Our starting design is a helical minibinder of 91 residues, and it sits with its third and fourth helices against the periplasmic mercury ion-binding protein of Pseudomonadota. Every structure and binding outcome here is a computational prediction, not a measurement.

Here is the target: MKQLFLTTMLAIGVAAAQAAPQTVTLDVPGMTCAACPITVKKAISKVEGVNKVDVSYEKRQAVVTFDDAKATVQKLTQATENAGYPSTVKR

And here is the starting design: QAYFIHYHRKILKNYSNKDLRKLLKINIKLLKKLSKDDKEIQEAVKKEIKEAKKVLKEADKNPNDKKTKEKLITANTMLTQSIINVIRIQA

Predicted starting complex, target first:
């Protein structure tokens, strides 16, 4: 009884620790029009695992918060490229 | 997007100041019409439209000036890109 409860609690704790969100900044130099950021935001938001997208027209950047168990930076940059807005990771 | 911007600007350099003003009026009207029913799009393009109207006013005062022609080309290019993006968003 006691050892089964302890084993179950440890398994639940380990599974919960895997869901940490990640944040990256993408440089998107092709956003040279006022409506361009809306297209970029829409493209990134369609990627499974994306939690938040903040697009700055002024900086030509997109700040993306995502679940790294479901999404990758490569999927994010592929999404913007497919929308006509190639992007690169800012380090 | 870089090929579009470069090619579009190259074409517009062959137009007179008068024709560029006429095109800019058309692009302002079209972008306003396309954005009419979407508050997010309206807010995104509001400043760009205001700047385009300012360029038209300046062009009335400084016809055939090289600086004015460059501003007309830039404004037309930016609005054309926004129009294309708004069409894609609504499709």
């Amino acid at each position: 009884m006691k050892q089964l409860f302890l084993t179950t609690m440890l398994a639940i704790g380990v599974a919960a620790a895997q869901a940490a969100p990640q944040t990256v900044t993408l440089d998107v130099p092709g956003m040279t029009c006022a409506a361009c950021p809306i297209t970029v935001k829409k493209a990134i938001s369609k990627v499974e695992g994306v939690n938040k997208v903040d697009v700055s027209y002024e900086k030509r950047q997109a700040v993306v918060t995502f679940d790294d168990a479901k999404a990758t930076v490569q999927k994010l940059t592929q999404a913007t490229e497919n929308a006509g807005y190639p992007s690169t990771v800012k380090r | 997007q870089a090929y579009f911007i470069h090619y579009h600007r190259k074409i517009l350099k062959n137009y007179s100041n008068k024709d560029l003003r006429k095109l800019l009026k058309i692009n302002i009207k079209l972008l306003k019409k396309l954005s009419k029913d979407d508050k997010e799009i309206q807010e995104a393009v509001k400043k760009e439209i205001k700047e385009a109207k300012k360029v038209l006013k300046e062009a009335d005062k400084n016809p055939n000036d090289k600086k004015t022609k460059e501003k007309l080309i830039t404004a037309n290019t930016m609005l054309t890109q926004s129009i294309i993006n708004v069409i894609r968003i609504q499709a």

From the binder's third helix, Ile41 and Ala44 rest on target Ile38, while Glu48 hydrogen bonds to the backbone of target Ala34. Along the fourth helix, Gln81 bonds to target Thr32, Ser82 to the backbone of target Ala34 and Ala35, Asn85 to target Thr39 and Tyr85, and Arg88 to the backbone of target Ala83. Binder Ile89 joins the nonpolar group around target Ile38. Each mutant is made from the best design so far and compared with it, and the changes are always in the binder.

We begin with p.Ser82Leu, in the fourth helix, where serine lies against target Cys33 and bonds to the backbone of Ala34 and Ala35. Computed binding goes down sharply. No reliable bound arrangement emerges, so we have no new contacts to read. Leucine has no hydroxyl to make those bonds, and it probably needs more room than this spot offers.

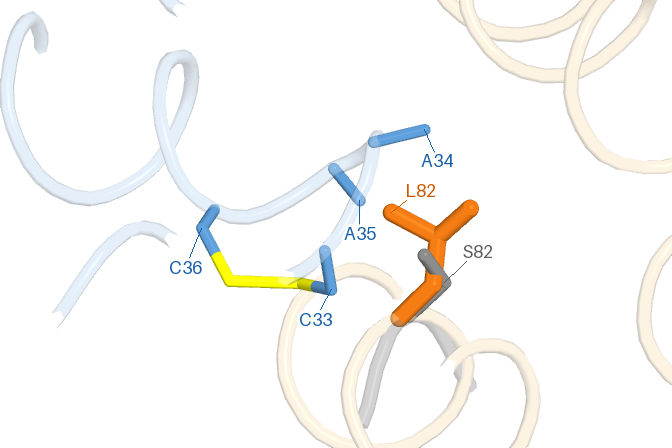
The p.Ser82Leu mutant is laid onto the earlier design's pose, with the old side chain gray, the new one orange, and target Cys33, Ala34, Ala35 and Cys36 blue. Each close-up shows one of several predicted models, with close polar atoms joined by dashes; a bond that most other predictions lack is treated as absent in the text.

Two turns along that helix is p.Ile89Tyr, which replaces an isoleucine touching target Ile38. Here computed binding goes down, and the mutant cannot be placed on the target with confidence. A long aromatic side chain with a polar tip may fit this nonpolar contact less well than compact isoleucine.

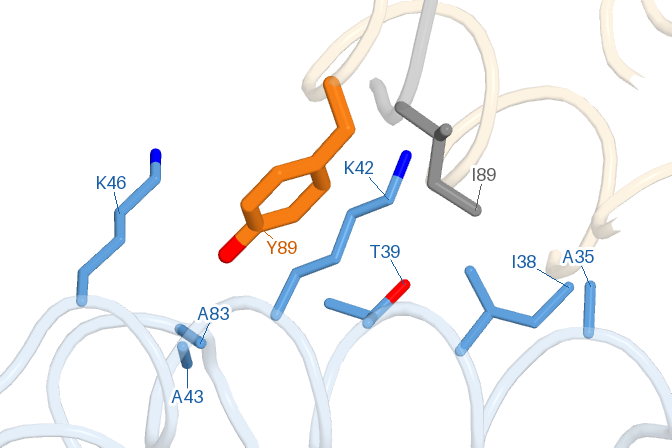
The change p.Ile89Tyr is shown with target residues including Ile38, Thr39 and Lys42.

In the third helix, p.Glu40Arg replaces a glutamate that only grazes target Ile38 and Lys41. The result is a large fall in computed binding, with no dependable picture of the complex. Charge is a plausible cause, since a negative side chain near the target's lysine becomes positive, and charges can repel without close contact.

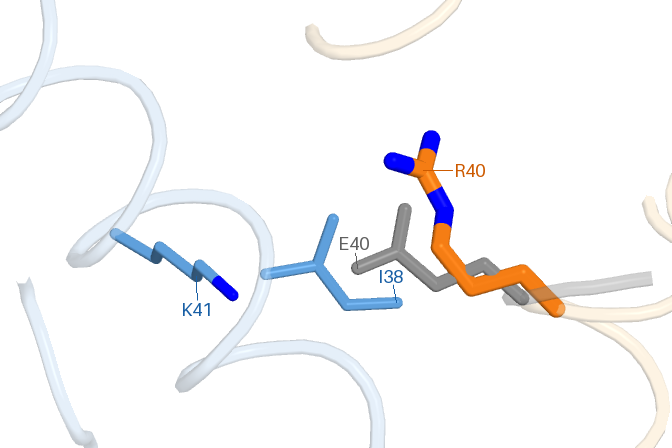
Here p.Glu40Arg appears beside target Ile38 and Lys41.

Now take p.Gln81Glu, in the fourth helix. The glutamine hydrogen bonds to target Thr32 and leans on Cys33. Computed binding goes up, and we carry this change forward. Glutamate keeps both contacts, adds a hydrogen bond to target Tyr85 and also touches target Cys36. It has nearly the shape of glutamine, but both its terminal oxygens accept hydrogen bonds, which may suit the target's nearby hydroxyl groups.

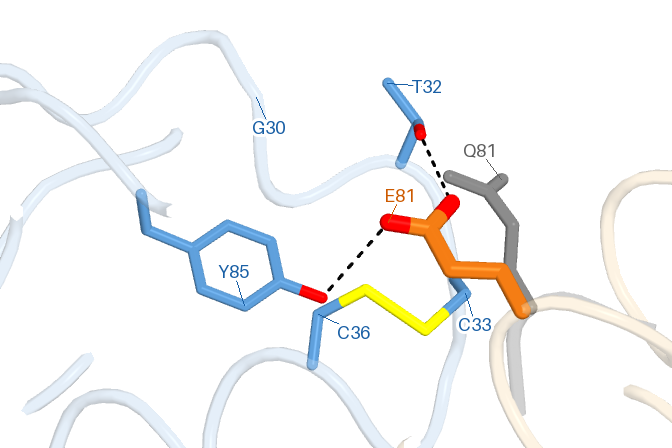
Target Gly30, Thr32, Cys33, Cys36 and Tyr85 are drawn around p.Gln81Glu.

At the binder's amino terminus, p.Gln1Ser replaces a loop glutamine that lies against target Gly84 and Tyr85. This sends computed binding up, so the best design so far now has Ser1 and Glu81. The serine makes only faint contact with target Gly30, Gly84 and Tyr85, while binder Ser82 regains its contact with target Cys33. Perhaps the shorter side chain lets the main interface settle, though the contacts give no firm explanation.

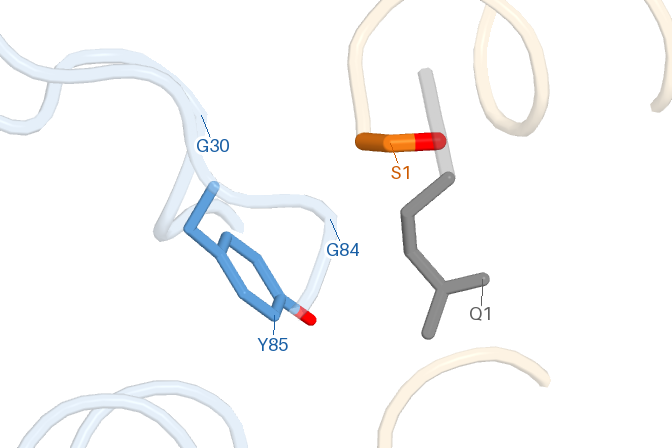
This view shows p.Gln1Ser with target Gly30, Gly84 and Tyr85.

Back in the third helix, we have p.Glu48Ile. The glutamate touches target Ala34 and hydrogen bonds to its backbone. Computed binding drops a long way, and the mutant's position on the target is uncertain. An isoleucine side chain cannot accept a hydrogen bond, so it may leave that piece of backbone without a partner.

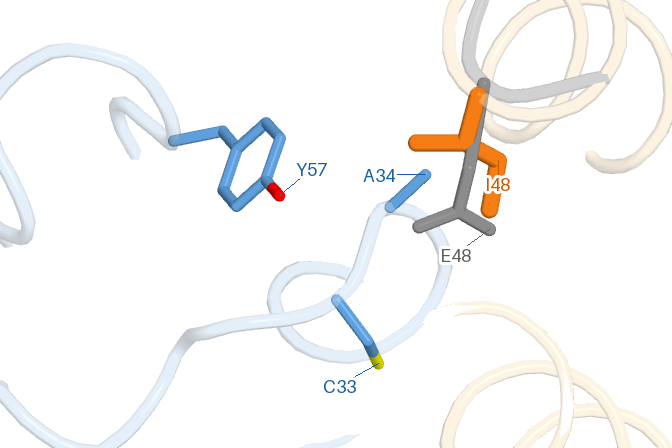
The p.Glu48Ile mutant is overlaid on the earlier design's pose, near target Cys33, Ala34 and Tyr57.

In the same helix, p.Ile41Met exchanges an isoleucine resting on target Ile38 for another nonpolar residue. Computed binding goes down. Methionine reaches both Ala35 and Ile38 of the target, and binder Glu40 gains a salt bridge to target Lys41, so the contacts alone do not explain the loss. One possibility is that flexible methionine costs more to hold in place than branched isoleucine.

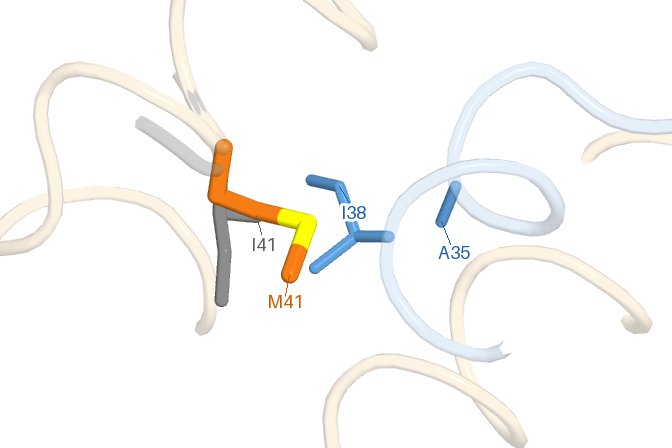
Target Ala35 and Ile38 accompany p.Ile41Met in this close-up.

With p.Ser82Glu, we return to the serine that meets target Cys33 and the backbone of Ala34 and Ala35. Computed binding falls steeply, leaving no trustworthy model of the complex. Glutamate is polar, yet it fares much as leucine does, which suggests that polarity is not enough and the side chain must also be short.

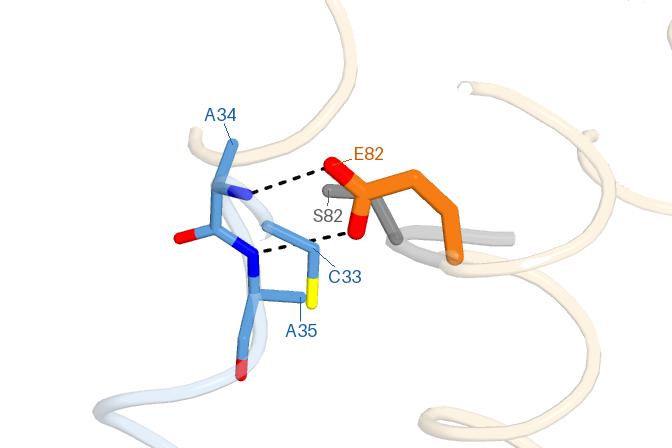
We see p.Ser82Glu next to target Cys33, Ala34 and Ala35.

The mutant p.Glu48Val replaces the glutamate bonded to the backbone of target Ala34. Down goes computed binding, by a wide margin, and no convincing placement is found. Valine is smaller than isoleucine and also nonpolar, so the shared problem is likely the missing carboxylate and its reach to the backbone.

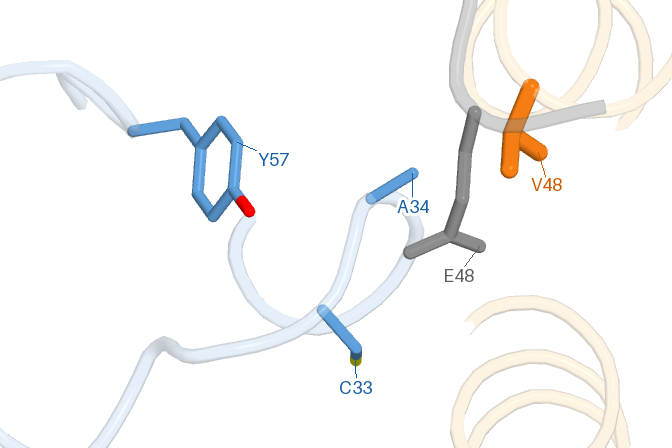
The change p.Glu48Val is drawn with target Cys33, Ala34 and Tyr57.

Next is p.Glu81Trp, where the glutamate bonds to target Thr32 and Tyr85 and touches Cys33 and Cys36. Computed binding goes down with this change. Tryptophan still meets both cysteines, and it lies against target Tyr85 and bonds to it, while binder Glu40 picks up a salt bridge to target Lys41. The bond to target Thr32 is gone, however, and the added surface apparently cannot make up for losing that bond and the charge.

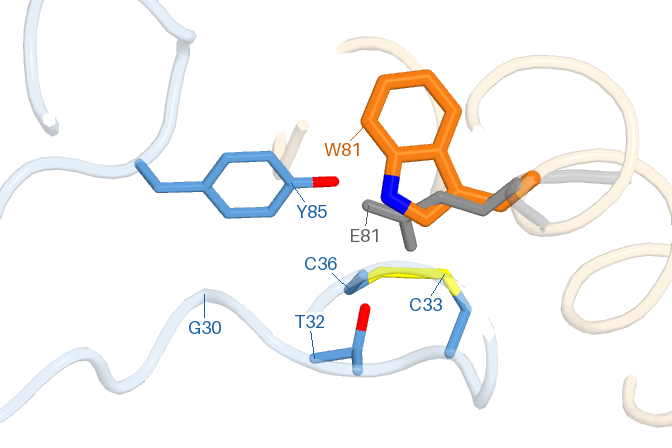
Around p.Glu81Trp are target Gly30, Thr32, Cys33, Cys36 and Tyr85.

Over in the first helix, p.Ile5Pro replaces an isoleucine in contact with target Thr32. Computed binding rises, and Pro5 joins Ser1 and Glu81 in the best design so far. Proline touches the same threonine, while binder Ile89 trades its packing against target Lys42 for a backbone hydrogen bond to that residue. Proline restricts the backbone and is often tolerated near the start of a helix, so it may help position the amino terminus, although the local contact does not establish this.

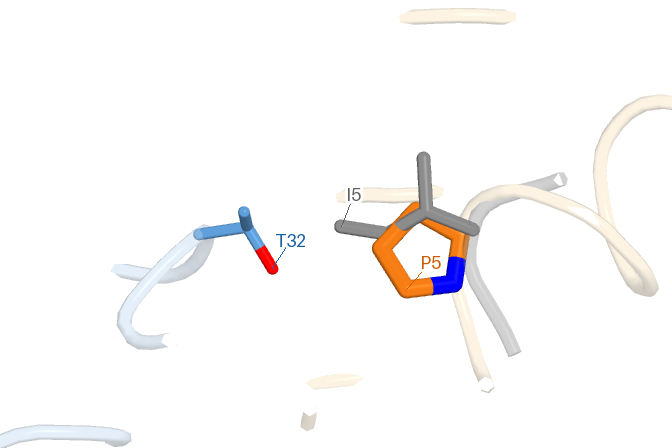
Here is p.Ile5Pro alongside target Thr32.

At that terminus comes p.Ser1Ala. In the best design so far, the serine's backbone hydrogen bonds to the backbone of target Gly30. The change brings computed binding down. Alanine has no lasting contact with the target, and binder Pro5 loses target Thr32, though binder Glu81 recovers a bond to target Tyr85 that had lapsed. Alanine has the same backbone groups as serine, so the hydroxyl may act indirectly, by favoring a loop shape that reaches the target.

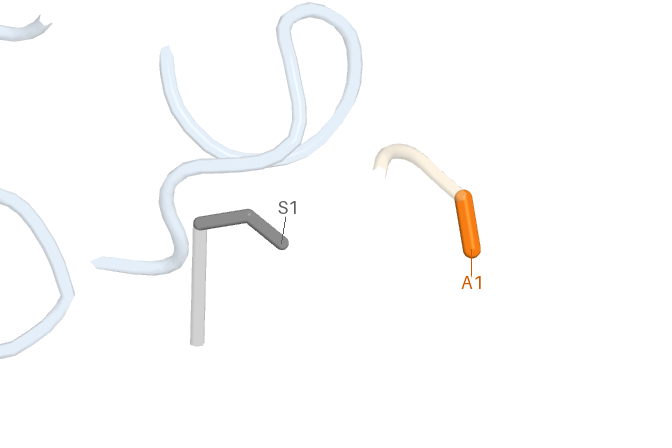
For p.Ser1Ala, the old binder is laid onto the new pose, with no target residue close enough to draw.

Further into the first helix, p.His8Ile replaces a histidine that makes no persistent contact with the target. Computed binding stays about level, and we keep the histidine. Isoleucine finds no regular partner either, which probably explains the indifference. Binder Pro5 loses target Thr32 here too, suggesting that this contact matters little by itself.

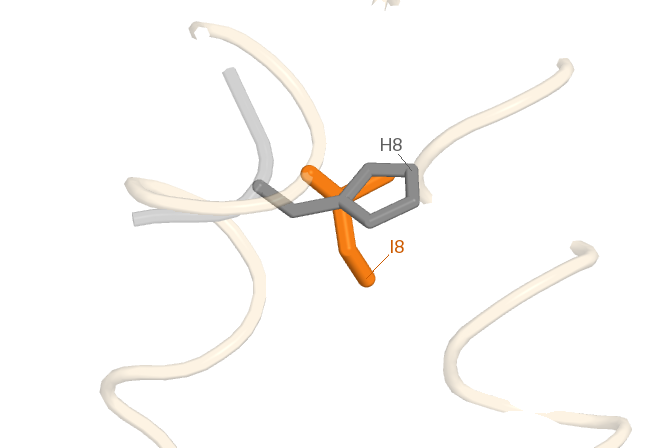
The change p.His8Ile is shown without target residues, as none is near enough.

Consider p.Ala44Gln, at a third-helix alanine that sits against target Ile38. We see computed binding go down. Glutamine retains that contact and adds a hydrogen bond to the backbone of target Ala34. Presumably, fitting a larger polar side chain here and stripping away its water costs more than the new bond returns.

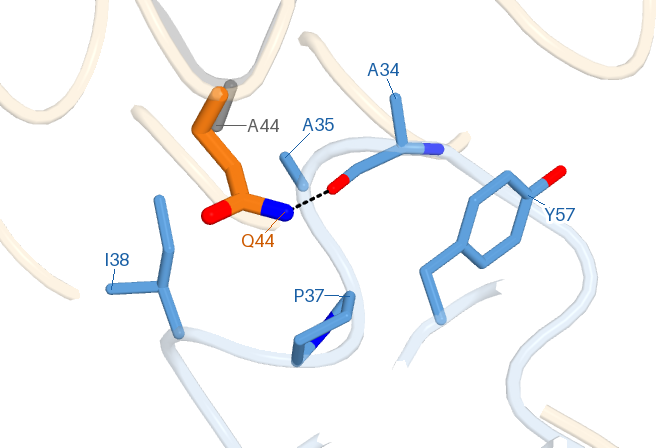
Target Ala34, Ala35, Pro37, Ile38 and Tyr57 frame p.Ala44Gln.

The change p.Ser82Phe puts an aromatic ring in place of the serine that touches target Cys33 and bonds to the backbone of Ala34 and Ala35. Computed binding goes far down, and the bound arrangement is unresolved. Aliphatic, acidic and aromatic replacements all have the same effect, consistent with a tight space suited to a small hydroxyl-bearing residue.

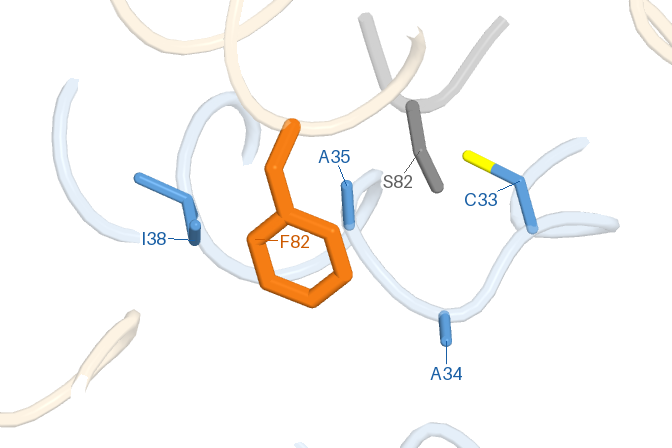
This close-up shows p.Ser82Phe with target Cys33, Ala34, Ala35 and Ile38.

Next door is p.Glu81Leu. At this stage the glutamate bonds to target Thr32 and contacts Cys33 and Cys36. Leucine takes computed binding down. Of those partners it keeps only Cys33; elsewhere, binder Asn85 gains contact with target Cys36 and binder Pro5 loses target Thr32. Leucine and tryptophan both lack the threonine bond, while glutamine makes it but still trails glutamate, so a charged acceptor seems to suit this position best.

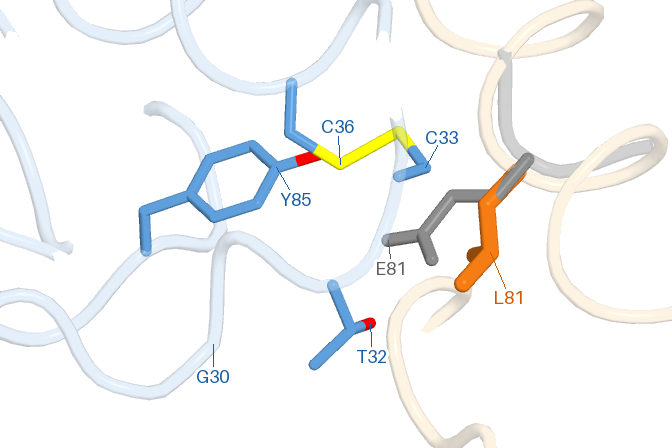
We see p.Glu81Leu among target Gly30, Thr32, Cys33, Cys36 and Tyr85.

One turn along the fourth helix, p.Asn85Tyr replaces an asparagine that rests on target Ala35 and bonds to target Thr39 and Tyr85. Computed binding goes down heavily, and the binder shifts on the target. The new tyrosine touches target Cys33, Ala35 and Cys36, and bonds to Thr39 and the Ala35 backbone. Binder Ala44 and Glu81 gain packing against target Ala35 and Thr32, respectively. But binder Glu48 loses its bond to target Ala34, and binder Glu81 and Ser82 come away from target Cys36 and Cys33. The ring appears to make its own contacts at the expense of the surrounding interface.

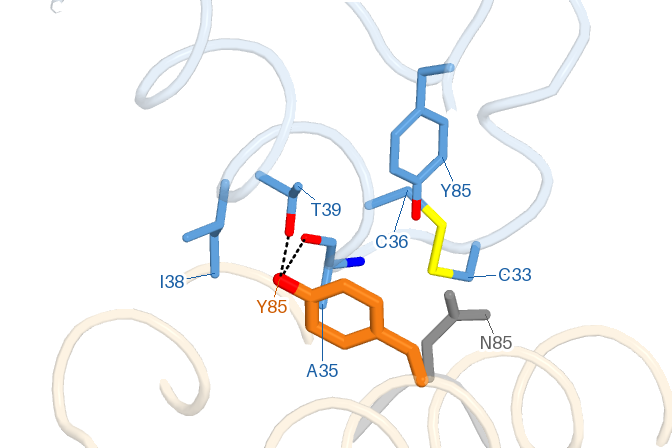
For p.Asn85Tyr, the old binder is laid onto the new pose, with target Cys33, Ala35, Cys36, Ile38, Thr39 and Tyr85.

The best design overall is therefore p.Gln1Ser + p.Ile5Pro + p.Gln81Glu. Its computed binding is far above that of the start, and its interface is predicted with confidence.

Here is its sequence: SAYFPHYHRKILKNYSNKDLRKLLKINIKLLKKLSKDDKEIQEAVKKEIKEAKKVLKEADKNPNDKKTKEKLITANTMLTESIINVIRIQA

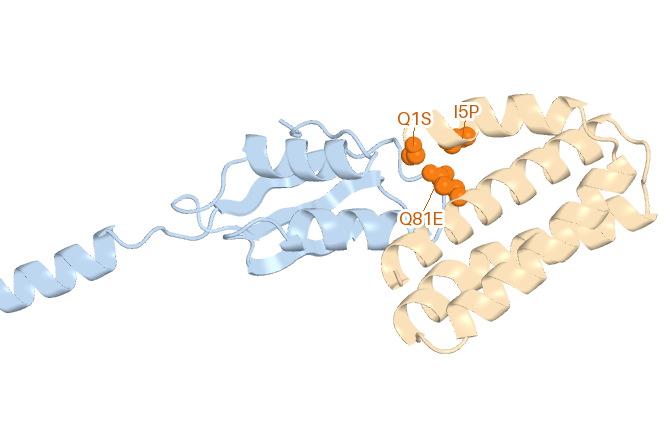
The whole final complex has the target in pale blue and the binder in pale orange, with the side chains from p.Gln1Ser + p.Ile5Pro + p.Gln81Glu as orange spheres.

So what does this target want from a binder? The predictions favor closely fitted polar side chains around its stretch from Thr32 to Cys36. On the binder, that means Glu48 and a small Ser82 to meet the target backbone, Glu81 to bond with target Thr32, and Asn85 to bridge target Thr39 and Tyr85. Beside them, the predictions favor compact nonpolar residues, binder Ile41, Ala44 and Ile89, around target Ile38. At the edge they prefer binder Ser1 and Pro5, possibly for the shape these give the chain. Binder Arg88 bonds to the backbone of target Ala83, though no mutant tests its importance.

The predictions argue most strongly against enlarging binder Ser82, making Glu48 nonpolar, putting a bulky ring at position 85, or placing arginine at position 40 near target Lys41. They also caution against choosing a side chain just because it adds contacts, since mutants at binder positions 41, 44 and 85 all gain new ones while computed binding goes down.